The binder covers a mostly helical surface on the glycine--tRNA ligase beta subunit of Gammaproteobacteria. Helices from the beginning, middle and end of the target sequence form a nonpolar patch with charged residues around its rim. The binder is a three-helix minibinder of 65 residues. All structures and binding outcomes here are computed, and none is measured.

Target sequence: MIFDQRIRAVQAFSELSQASMLADSNKRVANILAKSEVDVADTVDEALLSETAEQNLYANVQQAQTVVQPLLEQADYTQVLQTLASLDEPLTQFFDNVMVNSDDAALKNNRLALLKQVRALFLSVADISELQL

Starting binder: SLSPEDRFLIWPMVMILRPFVPAAREEGMSEEEIERETRELLRAAAEDVDNSEEIIETVMRFLSQ

Here is the predicted structure of the unmutated complex.
């Protein structure tokens, strides 16, 4: 294998590993939502984002939603992947620091609504891609 | 069968590898070497992924078209 191909293989592995990490995050989000009540809201009430990790995740999701759609229209899938990968840190901090299953039903439903937006973003990218699976 | 979670992983794997395959071919790798290396990269990246073999076969099918 020539030198340039070795560099390409290392870069491909790095990006594939990142995609696998996002898939794990998506699966974790899907599992949490599947265990919840049926009527999870589609909108997030910003006033109920009481934790810093909630606020940070929400801000990053809002930004990603505006950035991803134009990138998909341009078929810039590398930047779509990078944009979604930027959610990994905020999502990890959310899972580490926020009790989704709160005794306060309003907080619980709002936290589930936030995760529902994360999942919808991930699935919309897969559904819009040129790959019809 | 492929779940929505499987499809979410397959999409970026295909997009990452689409430029990799023709670049490898242009640098003189045989089709057999390309397939072997591509599968090795996928297996390594999806080591802990459920349903990884069906995912890998689906990715390889899209790359061959």
């Amino acid at each position: 294998m020539i030198f340039d191909q070795r560099i390409r293989a290392v870069q491909a592995f790095s990006e594939l590993s990142q995609a696998s990490m996002l898939a794990d995050s998506n699966k974790r989000v899907a599992n949490i939502l599947a265990k919840s009540e049926v009527d999870v809201a589609d909108t997030v009430d910003e006033a109920l984002l009481s934790e810093t990790a909630e606020q940070n995740l929400y801000a990053n999701v809002q930004q990603a939603q505006t950035v991803v759609q134009p990138l998909l229209e341009q078929a810039d899938y590398t930047q779509v992947l990078q944009t979604l990968a930027s959610l990994d840190e905020p999502l990890t901090q959310f899972f580490d620091n926020v009790m989704v299953n709160s005794d306060d039903a309003a907080l619980k439903n709002n936290r589930l609504a936030l995760l529902k937006q994360v999942r919808a973003l991930f699935l919309s990218v897969a559904d819009i891609s040129e790959l019809q699976l | 069968s492929l779940s929505p979670e499987d499809r979410f992983l397959i999409w970026p794997m295909v997009m990452i590898l689409r430029p990799f395959v023709p670049a490898a071919r242009e640098e003189g790798m045989s089709e057999e070497e390309i397939e072997r290396e591509t599968r090795e990269l996928l297996r390594a990246a999806a080591e802990d992924v459920d349903n990884s073999e069906e995912i890998i076969e689906t990715v390889m099918r899209f790359l061959s078209q």

Each trial makes replacements in the parent, the best binder so far, and is compared with it. Target residues are labelled as such, and all others belong to the binder.

Trial 1 is I16→L + E37→K. In the first helix, I16 rests against target A12, E15, L16 and L81, while E37 in the second helix only grazes target A9. The result is a large predicted loss. The variant cannot be placed on the target with confidence, so contacts cannot show whether the altered branching or the reversed charge is responsible.

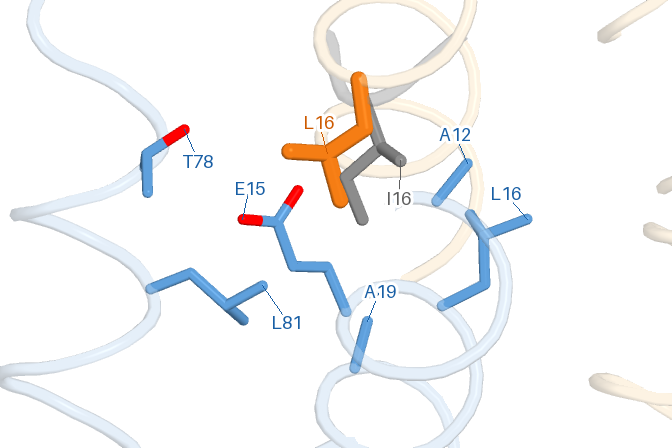
I16→L beside target A12, E15, L16 and L81, with the old side chain gray, the new one orange and target residues blue. Only one of the repeated predictions is pictured each time, with dashes for its possible hydrogen bonds; the text follows the consensus of the predictions, so the two can differ.

Trial 2 makes L9→I + A46→N. L9, in the first helix, touches target A19 and A23, and A46, in the second, brushes target S20. A predicted loss follows. N46 stays marginal, I9 keeps only target A23, and neighbouring F8 loses target L22 and L84. Branching close to the backbone at position 9 may disturb how this helix sits, though neither replacement is tested alone.

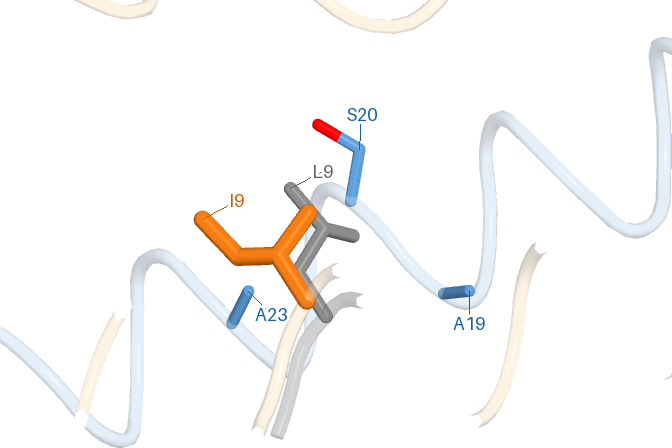
L9→I with target A19, S20 and A23.

In trial 3, R18→L + A23→D, both replacements lie in the first helix, where R18 forms a salt bridge with target E130 and A23 touches target R8. The pair gives a predicted loss. L18 barely reaches target L133, and D23 lies against target R8 without forming a salt bridge. The likely cost is a charge pair given up with nothing in return.

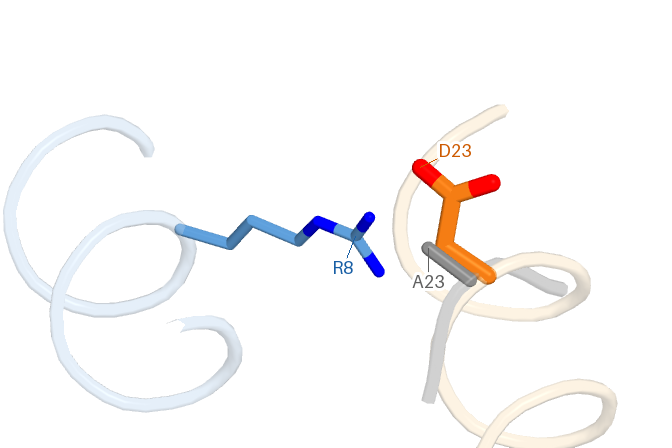
A23→D next to target R8.

Trial 4 tries M29→V + E37→Y. M29 reaches from the loop after the first helix to target Q5, and E37 skims target A9. This comes out as a predicted loss. Y37 now rests on target A9 and E27 picks up target M1, but V29 holds no steady contact. Valine may be too short to span the gap from the loop.

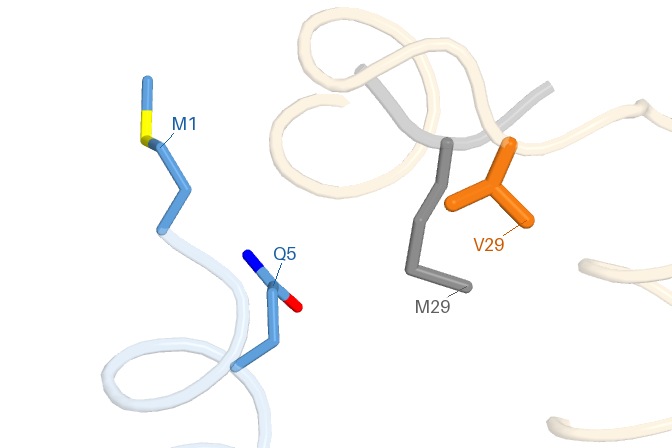
M29→V near target M1 and Q5.

Trial 5, M29→R + E37→A, again changes the methionine on target Q5 and the glutamate near target A9. It scores as a predicted loss. Neither new side chain stays in touch with the target. F8 trades target N26 for target V125, and F20 loses target R8. Arginine is long, so reach alone does not explain position 29. Methionine's mix of length and nonpolar character may matter, although position 37 changes in both trials.

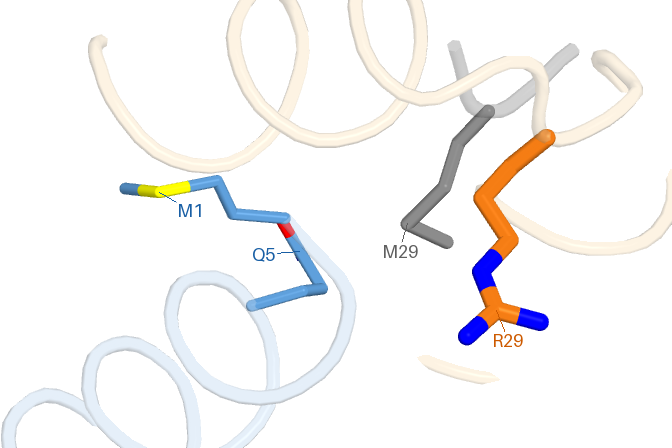
M29→R near target M1 and Q5.

Trial 6 is the single replacement E5→T. Near the start of the first helix, E5 lies against target K27 and forms a salt bridge with target R119. The predicted loss is large, and the model finds no reliable placement for the binder. Threonine is short and neutral, which suggests that a negative charge here helps anchor the helix to the basic rim.

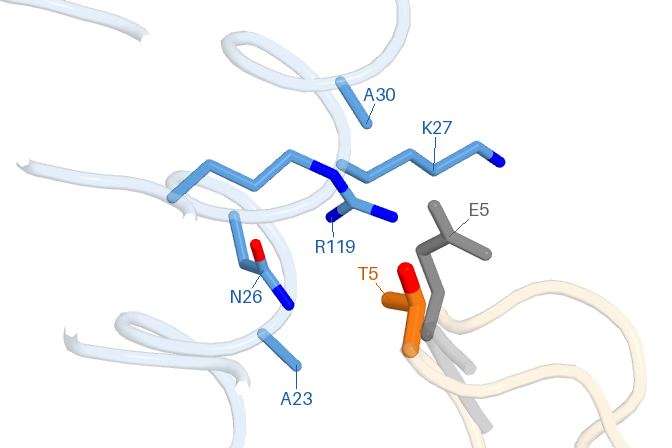
E5→T among target N26, K27, A30 and R119.

Trial 7 combines E5→D + R7→L. E5 contacts target K27 and R119, and R7, in the same helix, leans on target L133. Together they bring a large predicted gain, and this variant becomes the parent. D5 keeps the salt bridge to target R119 and adds a hydrogen bond to target N26, while L7 just brushes target A126. The shorter acid plausibly fits this polar site better, but removing the arginine may also contribute, and the credit cannot be divided.

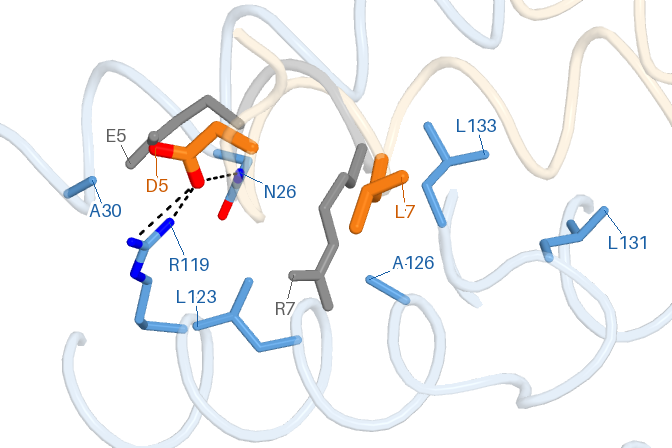
E5→D + R7→L with target N26, R119, A126 and L133.

Trial 8 introduces A24→T + A45→I. A24, late in the first helix, grazes target Q5. A45, in the second, sits against target F13 and L16 and has a backbone hydrogen bond to target S20. The outcome is a large predicted loss. T24 remains peripheral, while I45 adds target S17 but lacks the hydrogen bond. L42 leaves target L16, A44 leaves target F13, and the salt bridge from D50 to target K27 breaks. The bulkier residue at 45 probably wedges the second helix out of position.

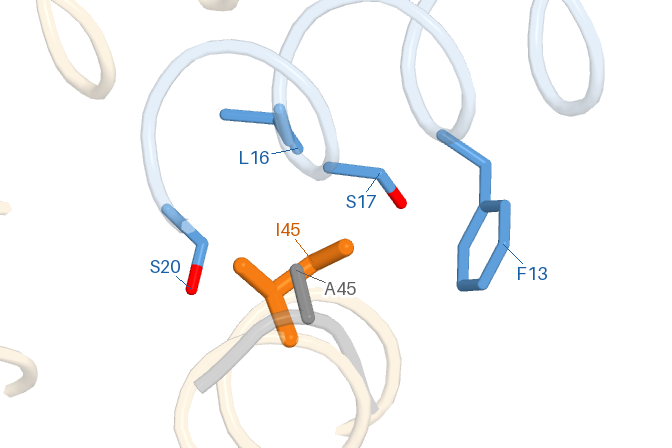
A45→I facing target F13, L16, S17 and S20.

Trial 9 is L2→M + A44→L. L2, in the opening loop, has no steady partner, and A44 touches target F13 from the second helix. There is a predicted gain, and both replacements are carried forward. L44 stays on target F13, M2 lightly touches target E130, and L7 settles against target A126. Leucine may cover more of the aromatic ring than alanine does, though its effect is not isolated.

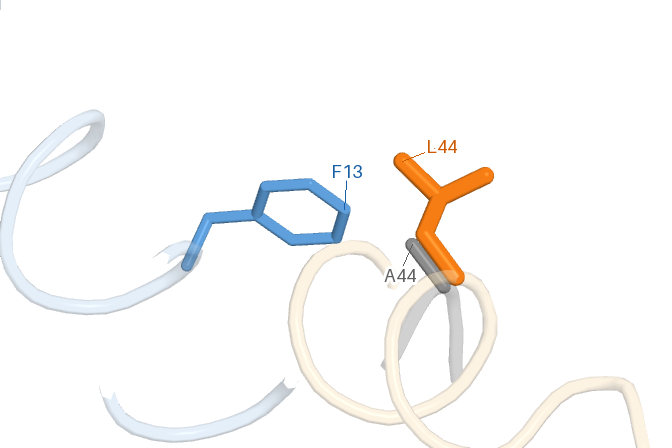
A44→L beside target F13.

Trial 10 tests A45→Y alone, at the alanine that meets target F13, L16 and S20. A large predicted loss results. Y45 lies against target L16, A19 and S20, without the backbone hydrogen bond. L9 loses target A19, L42 loses target L16, and D50 separates from target K27. The helices seem to approach too closely here to accommodate a ring.

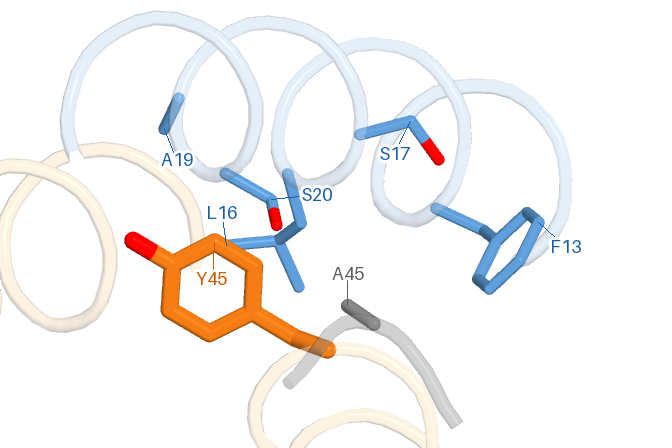
A45→Y facing target F13, L16, A19 and S20.

Trial 11 makes F8→L in the first helix, where the ring is surrounded by target L22, A23, N26, L84, F122 and A126. The replacement brings a predicted loss. L8 retains only target N26, F122 and A126, and a new hydrogen bond from W11 to target Q132 does not compensate. Leucine is nonpolar but apparently too small to fill this pocket.

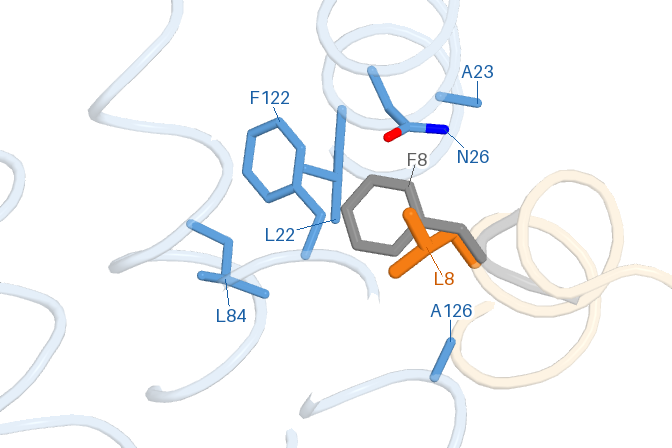
F8→L among target L22, A23, N26, L84, F122 and A126.

Trial 12 pairs R18→H + E27→K. In this parent, R18 hydrogen-bonds to the backbone of target Q132. E27, at the end of the first helix, forms a salt bridge with target R8 but lies close to the like charge of target D4. The variant shows a large predicted loss. K27 pairs with target D4 and touches target M1, while H18 meets target L133 and F62 loses it. The new charge pair may be worth less than the bonds given up, and either replacement could be the cause.

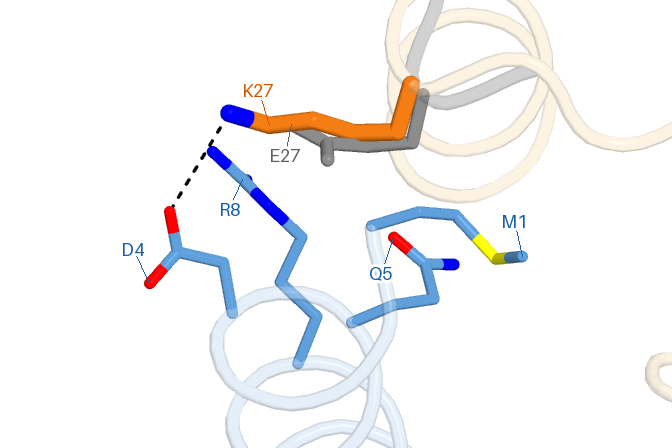
E27→K with target M1, D4, Q5 and R8.

In trial 13, L44→M + Q65→L, the old leucine rests on target F13 and the terminal glutamine hardly reaches target L133. Predicted binding is essentially unchanged, so the parent stays. M44 also rests on target F13, and L65 has no lasting contact. Position 44 appears to accept either of these nonpolar side chains.

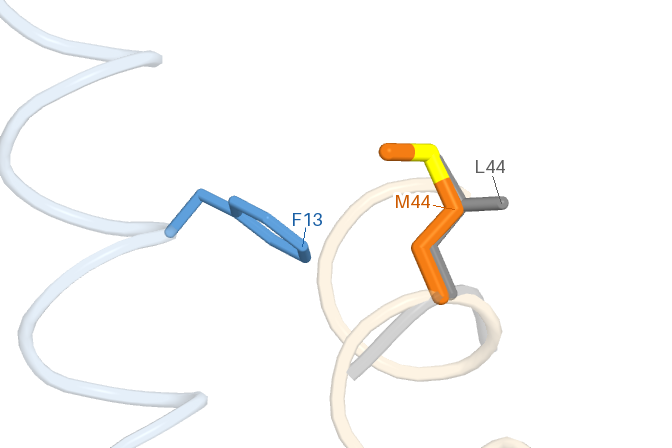
L44→M beside target F13.

Trial 14 is W11→Q. From the first helix, the tryptophan spreads across target Y77, V80, V125 and S129. Its replacement causes a large predicted loss. Q11 touches target A126 and L131 instead, F8 loses target L84, and L7 loses target A126 and E130. A smaller, polar side chain probably cannot bridge the nonpolar faces of neighbouring target helices as the indole does.

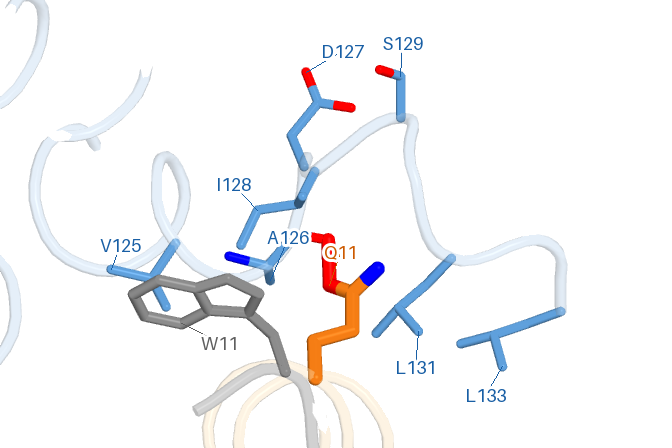
W11→Q near target V125, A126, S129 and L131.

Trial 15 applies A45→E + D50→E. A45 adjoins target F13, L16 and S20, and D50, in the loop after the second helix, pairs with target K27. The prediction is a large loss. E45 hydrogen-bonds to target S17 but gives up target F13 and S20, and E50 finds no steady partner. Both L17 and L42 come away from target L16. As with isoleucine and tyrosine, crowding at 45 is a likely cause, although the replacement at 50 may add to it.

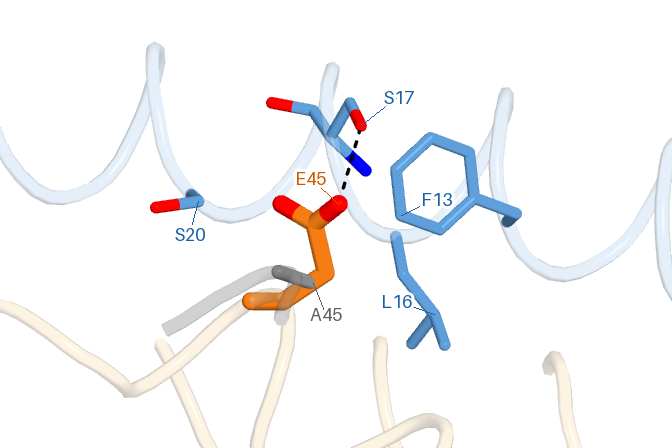
A45→E facing target F13, L16, S17 and S20.

Trial 16 makes P12→M in the middle of the first helix, where proline touches target A19 and L81. This yields a predicted gain, and M12 joins the parent. Methionine keeps both contacts and extends to target L22. Nearby, D5 gains target K27, F8 gains target V125 and W11 gains target L72, while L7 and F8 let go of target A126 and L7 also leaves target E130. The longer side chain probably fills spare nonpolar space, and removing a proline may also make the helix more regular.

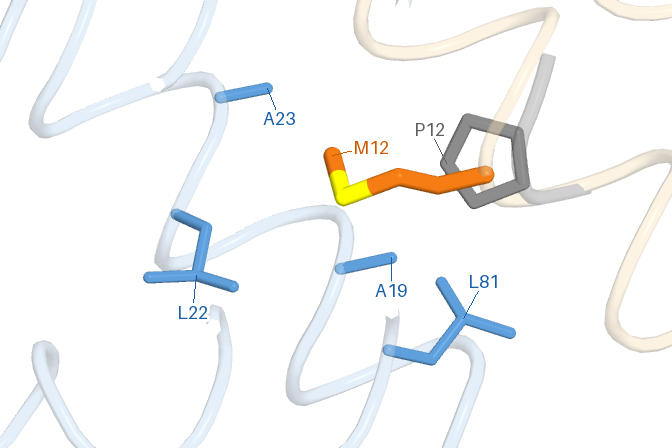
P12→M with target A19, L22, A23 and L81.

Trial 17 is G28→I + E37→M. G28 lies in the loop after the first helix with no steady target contact, and E37 grazes target A9. The pair produces a large predicted loss, with no dependable bound arrangement whose contacts could explain it. The turn may need glycine's backbone freedom. However, every trial that replaces E37 also loses, always alongside another replacement, so the cause remains open.

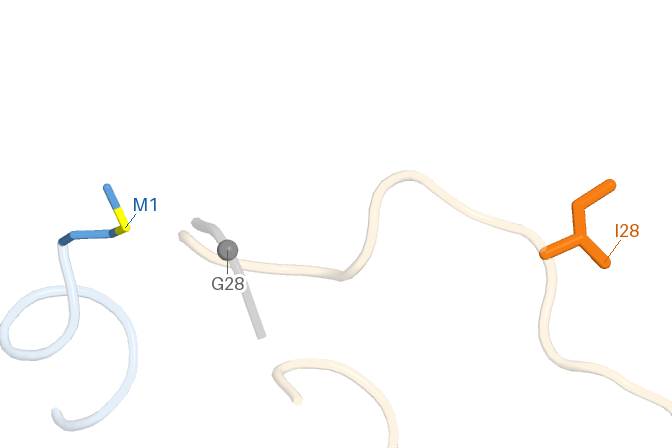
G28→I, overlaid on the parent's pose, near target M1.

Trial 18 tries I16→F + A24→P. I16 nestles against target E15, L16 and L81, and A24 brushes target Q5. Here the model predicts a large loss. F16 keeps target L81 but shifts to target A19, and P24 has no steady contact. W11 loses target V80, and A23 loses target R8. Position 16 may favor isoleucine's particular shape, which would also fit trial 1, but proline could equally be distorting the helix.

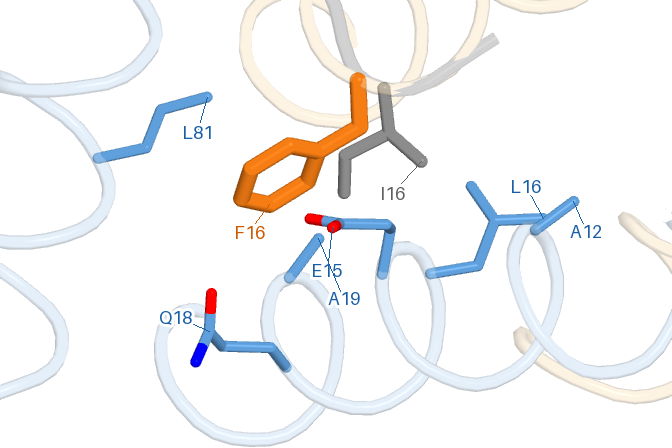
I16→F among target A12, E15, L16, A19 and L81.

Trial 19, F8→Y, adds a hydroxyl to the ring enclosed by target L22, A23, N26, L84, F122 and V125. The predicted loss is large. Y8 picks up target L123 but leaves target L22, L84 and V125. P4 loses target L123, and W11 loses target V80 and L81. The nonpolar interior probably offers the hydroxyl no partner, displacing the ring and its neighbours.

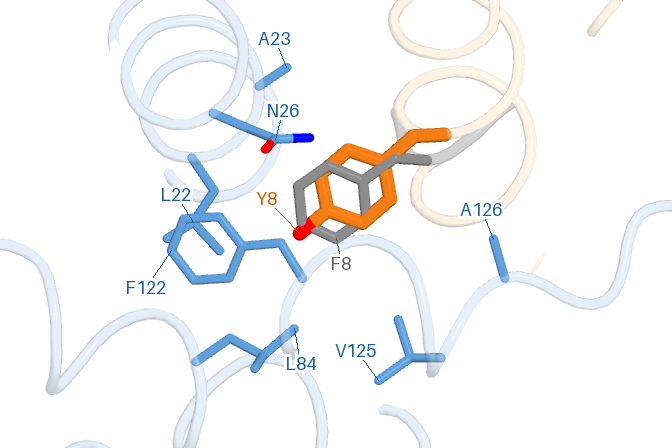
F8→Y among target L22, N26, L84, F122 and V125.

The best design is the parent formed in trial 16. It carries L2→M + E5→D + R7→L + P12→M + A44→L and represents a large predicted gain over the start.

Final binder: SMSPDDLFLIWMMVMILRPFVPAAREEGMSEEEIERETRELLRLAAEDVDNSEEIIETVMRFLSQ

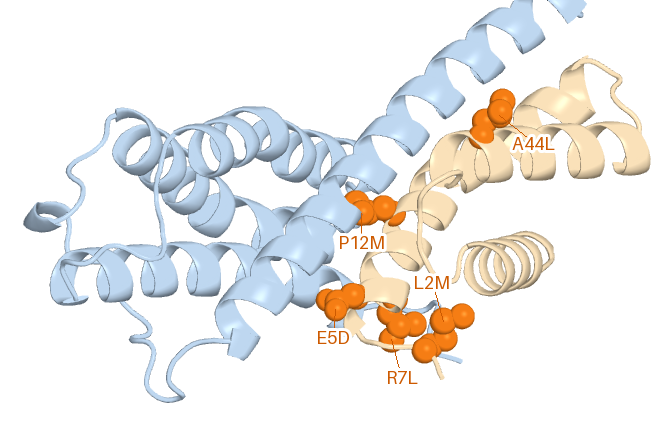
The whole final complex, with the target pale blue, the binder pale orange and side chains that differ from the start as orange spheres.

Against this target, the predictions favor a first helix with a closely fitted nonpolar face. That means phenylalanine at 8 for the pocket of target L22, L84 and F122, tryptophan at 11 across target Y77, V80 and V125, and methionine at 12 reaching target L22. Paired trials also support keeping L9 and I16. At the rim, the predictions favor an acid at 5 for target R119, with aspartate in the best design, and less certainly E27 for target R8 and M29 for target Q5. On the second helix, they favor leucine or methionine at 44 against target F13, beside a small alanine at 45.

The clearest predicted risks are bulk at 45, a smaller or hydroxyl-bearing side chain at 8, a smaller polar residue at 11 and loss of the charge at 5. Replacements of R18, A24, G28 and E37 also accompany predicted losses, though none is tested alone.